# Antibody contacts with a charged helical surface of a BamD-like protein

A surface crowded with charges poses a chemical problem: each polar group that a binder buries gives up water and needs a suitable partner in return. The target here, a bacterial outer membrane lipoprotein BamD-like domain-containing protein, presented a largely helical site mixing carboxylates with arginines. The binder was an antibody Fv. All structures and effects on binding came from computational prediction, and none was measured.

Target sequence: MEGYLSKKEFRAFLEMGLARVAFMNKKWADAEQIYTRVVERYPDTSAAPEALYWRAVSHYKATNDHTVLGEVAEEFKQKYQDNIWAEKASVWGH

Starting Fv: VH: EVQLVESGGGLVQPGGSLRLSCAASGFTLSSYYMHWVRQAPGKGLEWVAYIRTSFGRTSYADSVKGRFTISADTSKNTAYLQMNSLRAEDTAVYYCARLRGTSSLVRSFDYWGQGTLVTVSS VL: DIQMTQSPSSLSASVGDRVTITCRASQSIYDRVAWYQQKPGKAPKLLIYSADILQSGVPSRFSGSGSGTDFTLTISSLQPEDFATYYCQQGYGNTYTFGQGTKVEIK

Folding the sequences together gives this model.
């Protein structure tokens, strides 16, 4: 299975692992930066919707700015409407 | 194609008022943070204000609070800057700028208008 | 407000030179830095956002680095069209602050 990932999908997968390690170590700003890289450099990969979700959570953890969550819920409606991460993010909207 | 076109600049006396317009095309203005950034002649860039209409959010630089009001008319896809009690130090080219993306997670300005000159002089 | 201090204020360079411009924030702003190029009579143009991500359509000779308080814009091989003024910008919290600018001139 792993041997059939595109180069972009594989690189995004590796970045997600690094971001998760940073997040688990409570390095919220570092996690946000890595997730940002996935969203902006690999937007067409399966990782991008998940990265957008955890970027928002990481930003909230780093800054206590809860308003970003509603903005991200709106972004999911425009970019990734039919994705499990859009459904998860929808609880932040409305 | 994304475009921003400012208008409404001109010469005004100290204490006067002007309203600037930023006509947007190629995107839905209400889905983005829209900003005003100004540049005095020969000087650097100074952020002025932002609006996000879909969330009812505005913010102002301290130098303009109480004097300037940012607003938008979503039916015209246009943002406005109402400038009252103008001072000589408000003399600048005023740019309309769009925040990259529809969230505030990436805080950079990806599209700018051409600017409109406001001159405050007696 | 968060102060952004650029260095140098100006520099003279030749085509082909490697140019480095730095920006220091008065407090940690994580990766909340953008870099802009501005030519006389024109609006600023976004080059780099989130400290190190190249904006689409910007030549790869431009790069950004840094996090926390210290940030760098690098032009690996200066071209004739790169003579301009460069600004860093922070977008942390509810405020946006620009550096004072760095003018890159022909030597």
């Amino acid at each position: 299975m792993e041997g059939y990932l595109s180069k972009k999908e594989f690189r995004a997968f590796l970045e997600m692992g690094l971001a998760r390690v940073a997040f688990m170590n409570k390095k919220w700003a570092d996690a946000e930066q890595i997730y940002t890289r996935v969203v902006e450099r690999y937007p067409d990969t399966s990782a991008a919707p998940e990265a957008l979700y955890w970027r928002a959570v990481s930003h909230y953890k780093a800054t206590n700015d809860h308003t970003v969550l509603g903005e991200v819920a709106e972004e999911f409606k425009q970019k990734y409407q039919d994705n499990i991460w859009a459904e998860k993010a929808s609880v932040w909207g409305h | 194609e994304v475009q921003l076109v400012e208008s409404g600049g001109g010469l005004v006396q100290p204490g006067g008022s002007l309203r600037l317009s930023c006509a947007a095309s190629g995107f839905t203005l209400s889905s983005y943070y829209m900003h005003w950034v100004r540049q005095a002649p020969g000087k650097g860039l100074e952020w002025v204000a932002y609006i996000r209409t879909s969330f009812g959010r505005t913010s102002y630089a301290d130098s303009v609070k109480g004097r300037f009001t940012i607003s938008a008319d979503t039916s015209k896809n246009t943002a406005y800057l109402q400038m009252n009690s103008l001072r000589a130090e408000d003399t600048a080219v005023y740019y309309c700028a769009r925040l990259r993306g529809t969230s505030s997670l990436v805080r950079s300005f990806d599209y700018w208008g051409q600017g409109t000159l406001v001159t405050v002089s007696s | 407000d968060i102060q952004m201090t650029q260095s140098p204020s100006s520099l003279s360079a030749s085509v082909g030179d490697r140019v480095t411009i730095t920006c220091r924030a008065s407090q940690s702003i994580y990766d909340r830095v953008a870099w802009y190029q501005q030519k006389p009579g024109k609006a600023p143009k976004l080059l780099i956002y989130s400290a190190d991500i190249l904006q689409s359509g910007v030549p790869s000779r431009f790069s950004g680095s840094g996090s926390g308080t210290d940030f760098t814009l690098t032009i690996s091989s200066l071209q004739p069209e790169d003579f301009a003024t460069y600004y860093c910008q922070q977008g942390y919290g509810n405020t946006y602050t620009f550096g004072q600018g760095t003018k890159v001139e022909i030597k």

Residues were numbered sequentially along each chain, not by an antibody scheme. Each variant was made from, and compared with, the best design so far (the incumbent), initially the starting Fv.

## CDR-H3 and neighbouring loops

The first variant was heavy-chain T102L/S104L. T102 grazed target E71, E75 and Q78, while S104 hydrogen-bonded to E71, partly through the backbone. The predicted association deteriorated, and no reliable pose emerged. Replacing hydroxyls with hydrocarbon beside carboxylates plausibly left those charges poorly solvated.

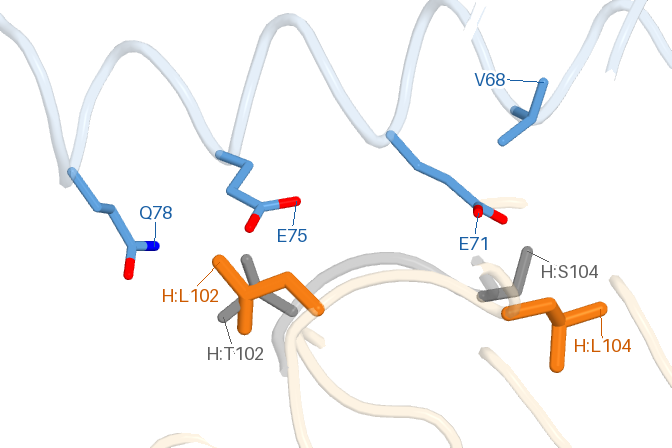
Heavy-chain T102L/S104L with target E71, E75 and Q78; old side chains are gray, new ones orange and target residues blue. The close-ups each come from a single predicted structure, whose polar contacts are dashed; the text follows the consensus of the predictions, so the two can differ.

Heavy-chain L105S was paired with light-chain I53D. L105 lay against target R55, H59 and V68, and I53 against target E40. Binding was expected to be far weaker than the incumbent's, and the complex could not be placed confidently. Lost leucine packing, repulsion between aspartate and E40, or both could have been responsible.

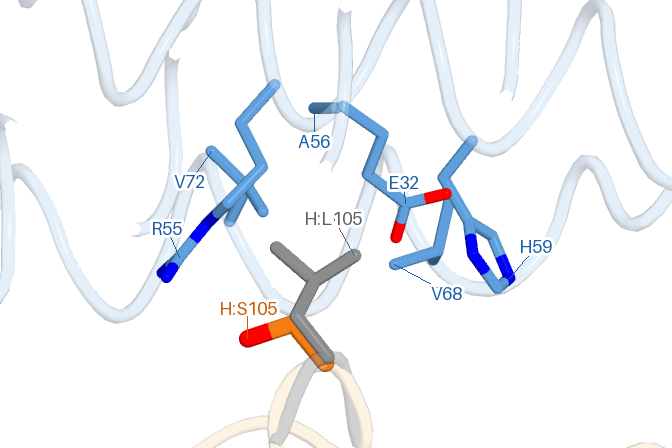
Heavy-chain L105S, laid onto the earlier pose, with target R55, H59 and V68.

Heavy-chain F55S accompanied light-chain D52H. F55 covered target G70 and E71; D52 formed a salt bridge with target R37 and a backbone hydrogen bond with R41. In the model, this variant bound much less tightly and had no dependable pose. Aromatic packing and a negative charge were removed together, so their costs could not be separated.

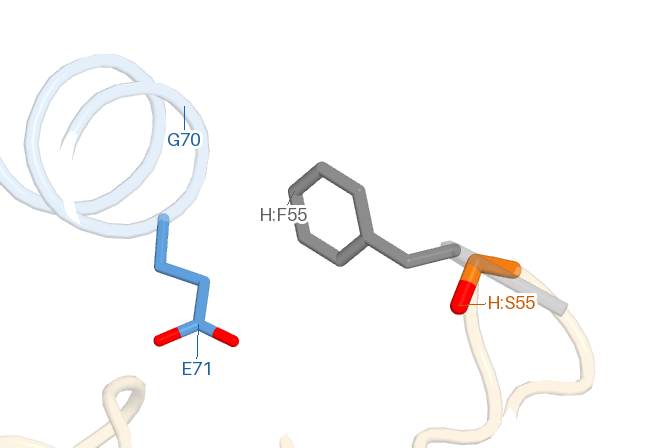
Heavy-chain F55S, laid onto the earlier pose, with target G70 and E71.

Heavy-chain S31I/T102R altered two marginal contacts, S31 with target Q78 and T102 with target E71, E75 and Q78. Predicted affinity sank far below the incumbent's, leaving the binding mode uncertain. Although arginine complements glutamate in charge, either larger side chain may have lacked room.

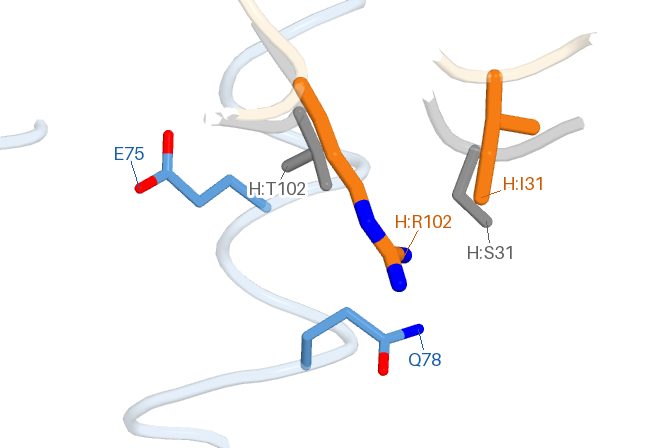
Heavy-chain S31I/T102R with target E75 and Q78.

Light-chain I53V shortened, by one carbon, a side chain resting on target E40. The variant performed far worse than the incumbent in the prediction, with no trustworthy pose. The contacts did not explain so large a response to so small a change.

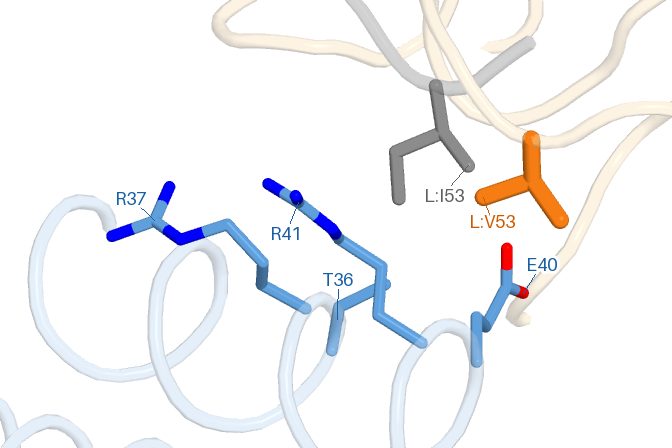
Light-chain I53V with target R37, E40 and R41.

Heavy-chain F55Y/S103R changed the ring over target G70 and E71 and a serine that touched E71 and hydrogen-bonded to target E75. Computed affinity turned out much lower, and no pose was convincing. Arginine may have crowded the serine's site, though neither mutation was isolated here.

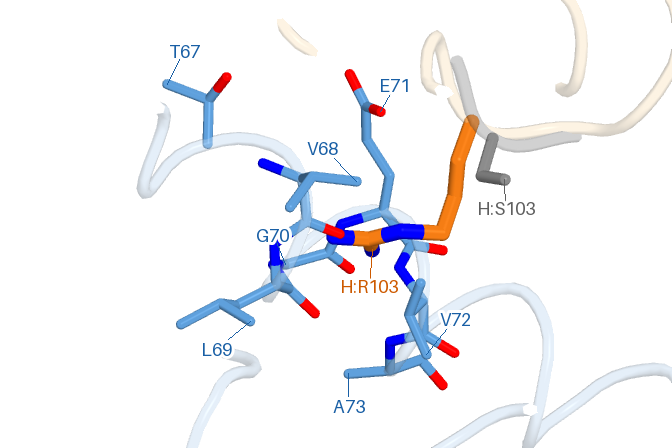
Heavy-chain S103R, laid onto the earlier pose, with target G70, E71 and V72.

## The light-chain CDR-L1 edge

Light-chain Y30G removed a ring that packed against target A29. The modelled association weakened, and the pose became uncertain. Glycine probably sacrificed packing while making the loop more flexible.

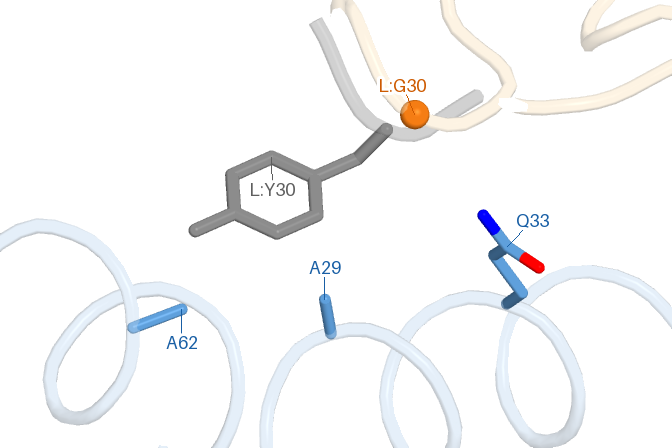
Light-chain Y30G with target A29 and Q33.

Light-chain R32N replaced an arginine that formed a salt bridge with target E32 and a hydrogen bond with target H59. Binding was expected to be stronger, and this variant became the incumbent.

N32 hydrogen-bonded to target Q33. Elsewhere, light-chain Y30 gained a hydrogen bond to target D30, heavy-chain R57 a salt bridge to target D65, and heavy-chain F55 packing on target T67. Light-chain D31 lost its packing on target Q33, and light-chain Y49 its hydrogen bond to target E40. The shorter side chain may have let the whole Fv settle differently, outweighing the lost salt bridge.

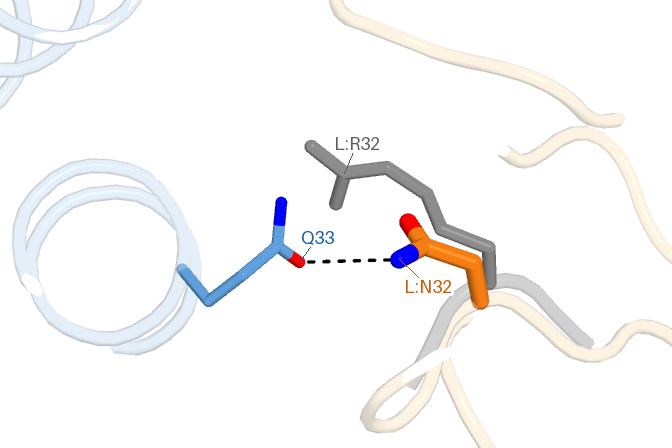
Light-chain R32N with target Q33, the old binder laid onto the new pose.

Light-chain Y30K/Y49K exchanged two tyrosines. Y30 now hydrogen-bonded to target D30 and lay against D30 and Q33, while framework Y49 only brushed target E40. The model suggested far looser binding, without a settled pose. Flexible lysines apparently could not replace both rings, despite the nearby acids.

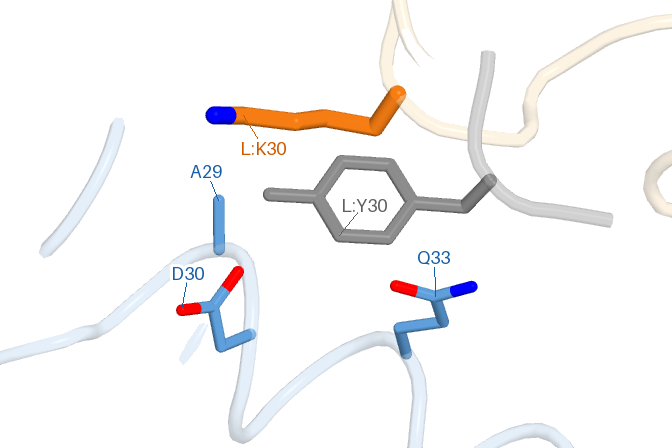
Light-chain Y30K with target A29, D30 and Q33.

## Around target E71

Heavy-chain S104K replaced the serine hydrogen-bonded to target E71. Predicted affinity fell below the incumbent's. K104 kept the backbone bond to E71, formed a salt bridge with target D65 and hydrogen-bonded to target T67, but the other bond to E71 and the packing of heavy-chain F55 on T67 disappeared. In this background, the gains apparently did not repay the losses.

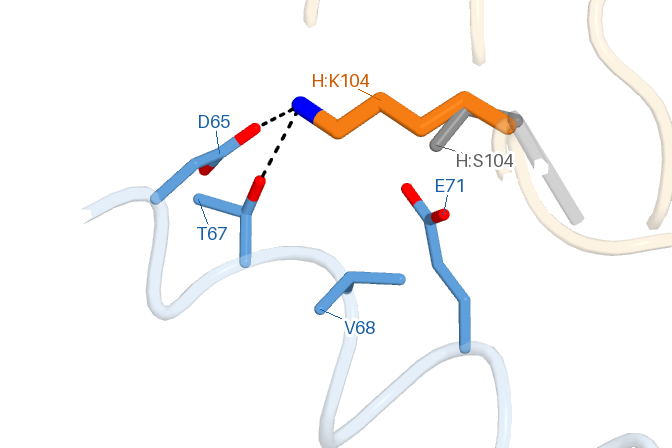
Heavy-chain S104K with target D65, T67 and E71.

Heavy-chain F55Y added a hydroxyl to the ring lying on target T67, G70 and E71. The variant was predicted to perform on par with the incumbent and was not retained. Y55 preserved the packing and hydrogen-bonded to the backbone of G70 and E71, while heavy-chain R52 gained a salt bridge with E71. These bonds perhaps only offset the cost of displacing water. This tolerance pointed to S103R as the likelier liability in the earlier pair, although the background differed.

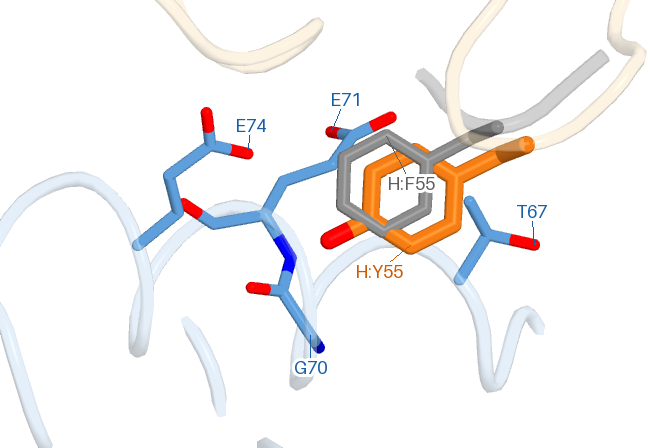
Heavy-chain F55Y with target T67, G70 and E71.

Heavy-chain Y33N was combined with light-chain S50R. Y33 packed against and hydrogen-bonded to target E71, whereas S50 scarcely reached target E40 and R41. Computed affinity came out much lower, with no reliable placement. Asparagine may have been too short to reach E71, and the new arginine may have been repelled by R41.

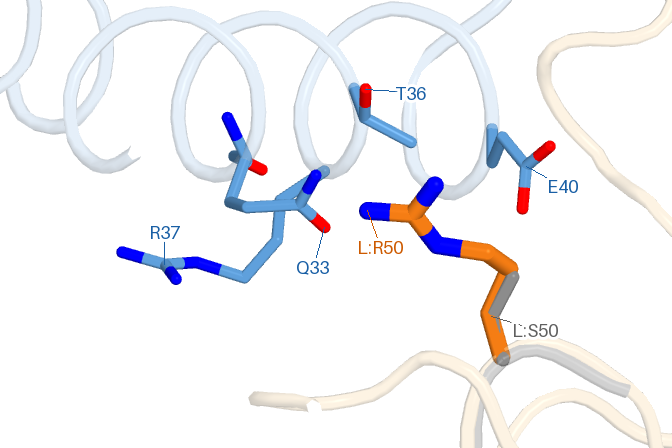
Light-chain S50R, laid onto the earlier pose, with target R37 and E40.

Heavy-chain S103D changed a serine that by now only skimmed target R55, E71 and E75. The predicted association deteriorated sharply, and the pose was unresolved. A carboxylate between two glutamates was probably repelled; together with S103R, this suggested a preference for a small, neutral residue.

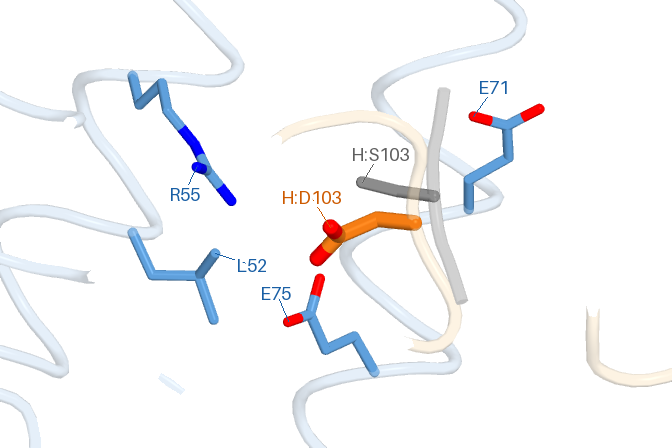
Heavy-chain S103D, laid onto the earlier pose, with target R55, E71 and E75.

## CDR-H1 and the flanking contacts

Heavy-chain M34I altered a residue with no persistent target contact. Binding was expected to be stronger than the incumbent's, and the mutation was carried forward. I34 likewise made no steady contact, so the interface offered no direct explanation. The branched side chain might have supported the loop bearing heavy-chain Y33.

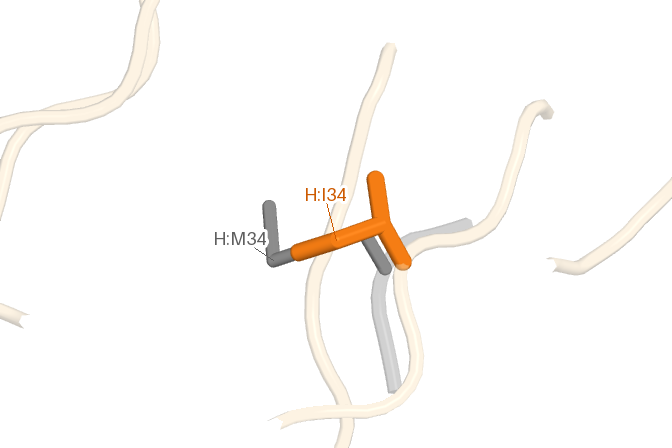
Heavy-chain M34I, with no target residue close enough to be drawn.

Heavy-chain S104K was then combined with light-chain I53V. S104 still hydrogen-bonded to target E71, and I53 lay against target E40 and R41. The model indicated tighter binding, making this variant the incumbent.

K104 packed on target H59, formed a salt bridge with D65 and retained the backbone bond to E71; V53 kept the E40 contact. Heavy-chain S31, Y32 and R57 gained hydrogen bonds to target E74, Q78 and T67, respectively. Each mutation had been unfavorable alone in an earlier background, so the benefit probably depended on their pairing, on the mutations adopted since, or on both.

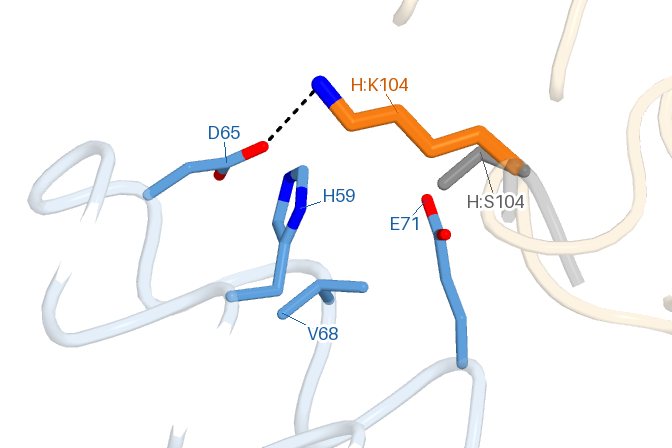
Heavy-chain S104K with target H59, D65 and E71.

Heavy-chain Y33L replaced the tyrosine that packed on and hydrogen-bonded to target E71. Predicted affinity dropped far below the incumbent's, and no credible pose remained. As with the variant containing Y33N, the result suggested that E71 needed the ring, its far-reaching hydroxyl, or both.

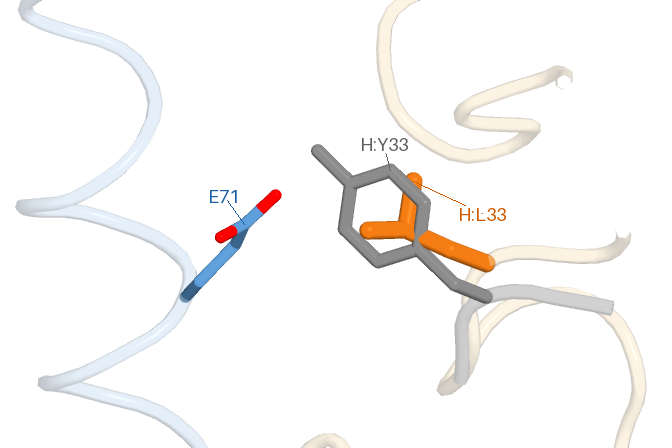
Heavy-chain Y33L with target E71.

Heavy-chain S31E replaced the serine now hydrogen-bonded to target E74. In the prediction, the variant performed far worse than the incumbent. E31 placed a negative charge close to E74, making repulsion the likely cause, and the salt bridge from light-chain D31 to target R37 was also lost.

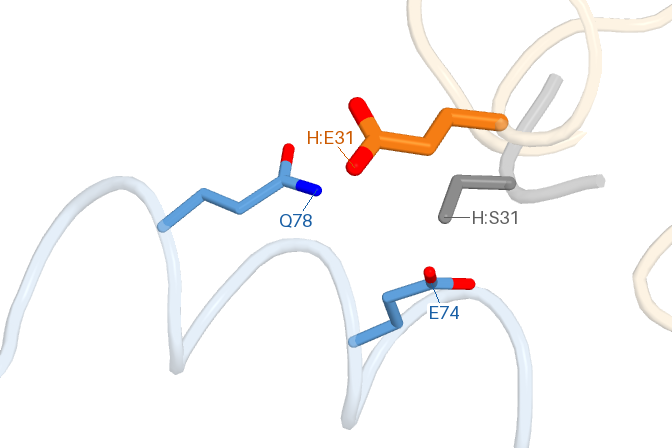
Heavy-chain S31E with target E74 and Q78.

## Preferences of the site

The best design carried heavy-chain M34I/S104K and light-chain R32N/I53V. It had a confidently modelled interface and was predicted to bind far better than the starting Fv.

Final Fv: VH: EVQLVESGGGLVQPGGSLRLSCAASGFTLSSYYIHWVRQAPGKGLEWVAYIRTSFGRTSYADSVKGRFTISADTSKNTAYLQMNSLRAEDTAVYYCARLRGTSKLVRSFDYWGQGTLVTVSS VL: DIQMTQSPSSLSASVGDRVTITCRASQSIYDNVAWYQQKPGKAPKLLIYSADVLQSGVPSRFSGSGSGTDFTLTISSLQPEDFATYYCQQGYGNTYTFGQGTKVEIK

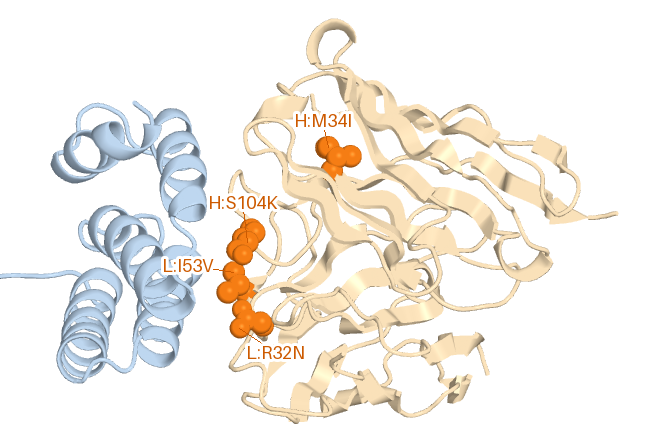
The final complex, with the target pale blue, the binder pale orange and side chains differing from the start as orange spheres.

The predictions favored surrounding target E71 with heavy-chain Y33, an aromatic ring at 55, R57 and small, neutral residues at 102 and 103. Heavy-chain L105 supplied nonpolar packing on target R55, H59 and V68, and heavy-chain S31 a compact partner for target E74. Isoleucine was preferred at heavy-chain 34, without a steady target contact.

Charges in the favored design matched their local partners: heavy-chain R57 and K104 met target D65, heavy-chain R100 and R107 met target E40 and E32, and light-chain D31 and D52 faced the target R37/R41 patch. The light chain otherwise favored tyrosine at 30, a short amide at 32 and a nonpolar residue at 53, although valine there and heavy-chain K104 helped only as a pair in the later background.

The predictions argued against placing acids near target E71, E74 and E75, stripping contacting rings, or assuming that an added positive charge or hydrogen bond would strengthen binding.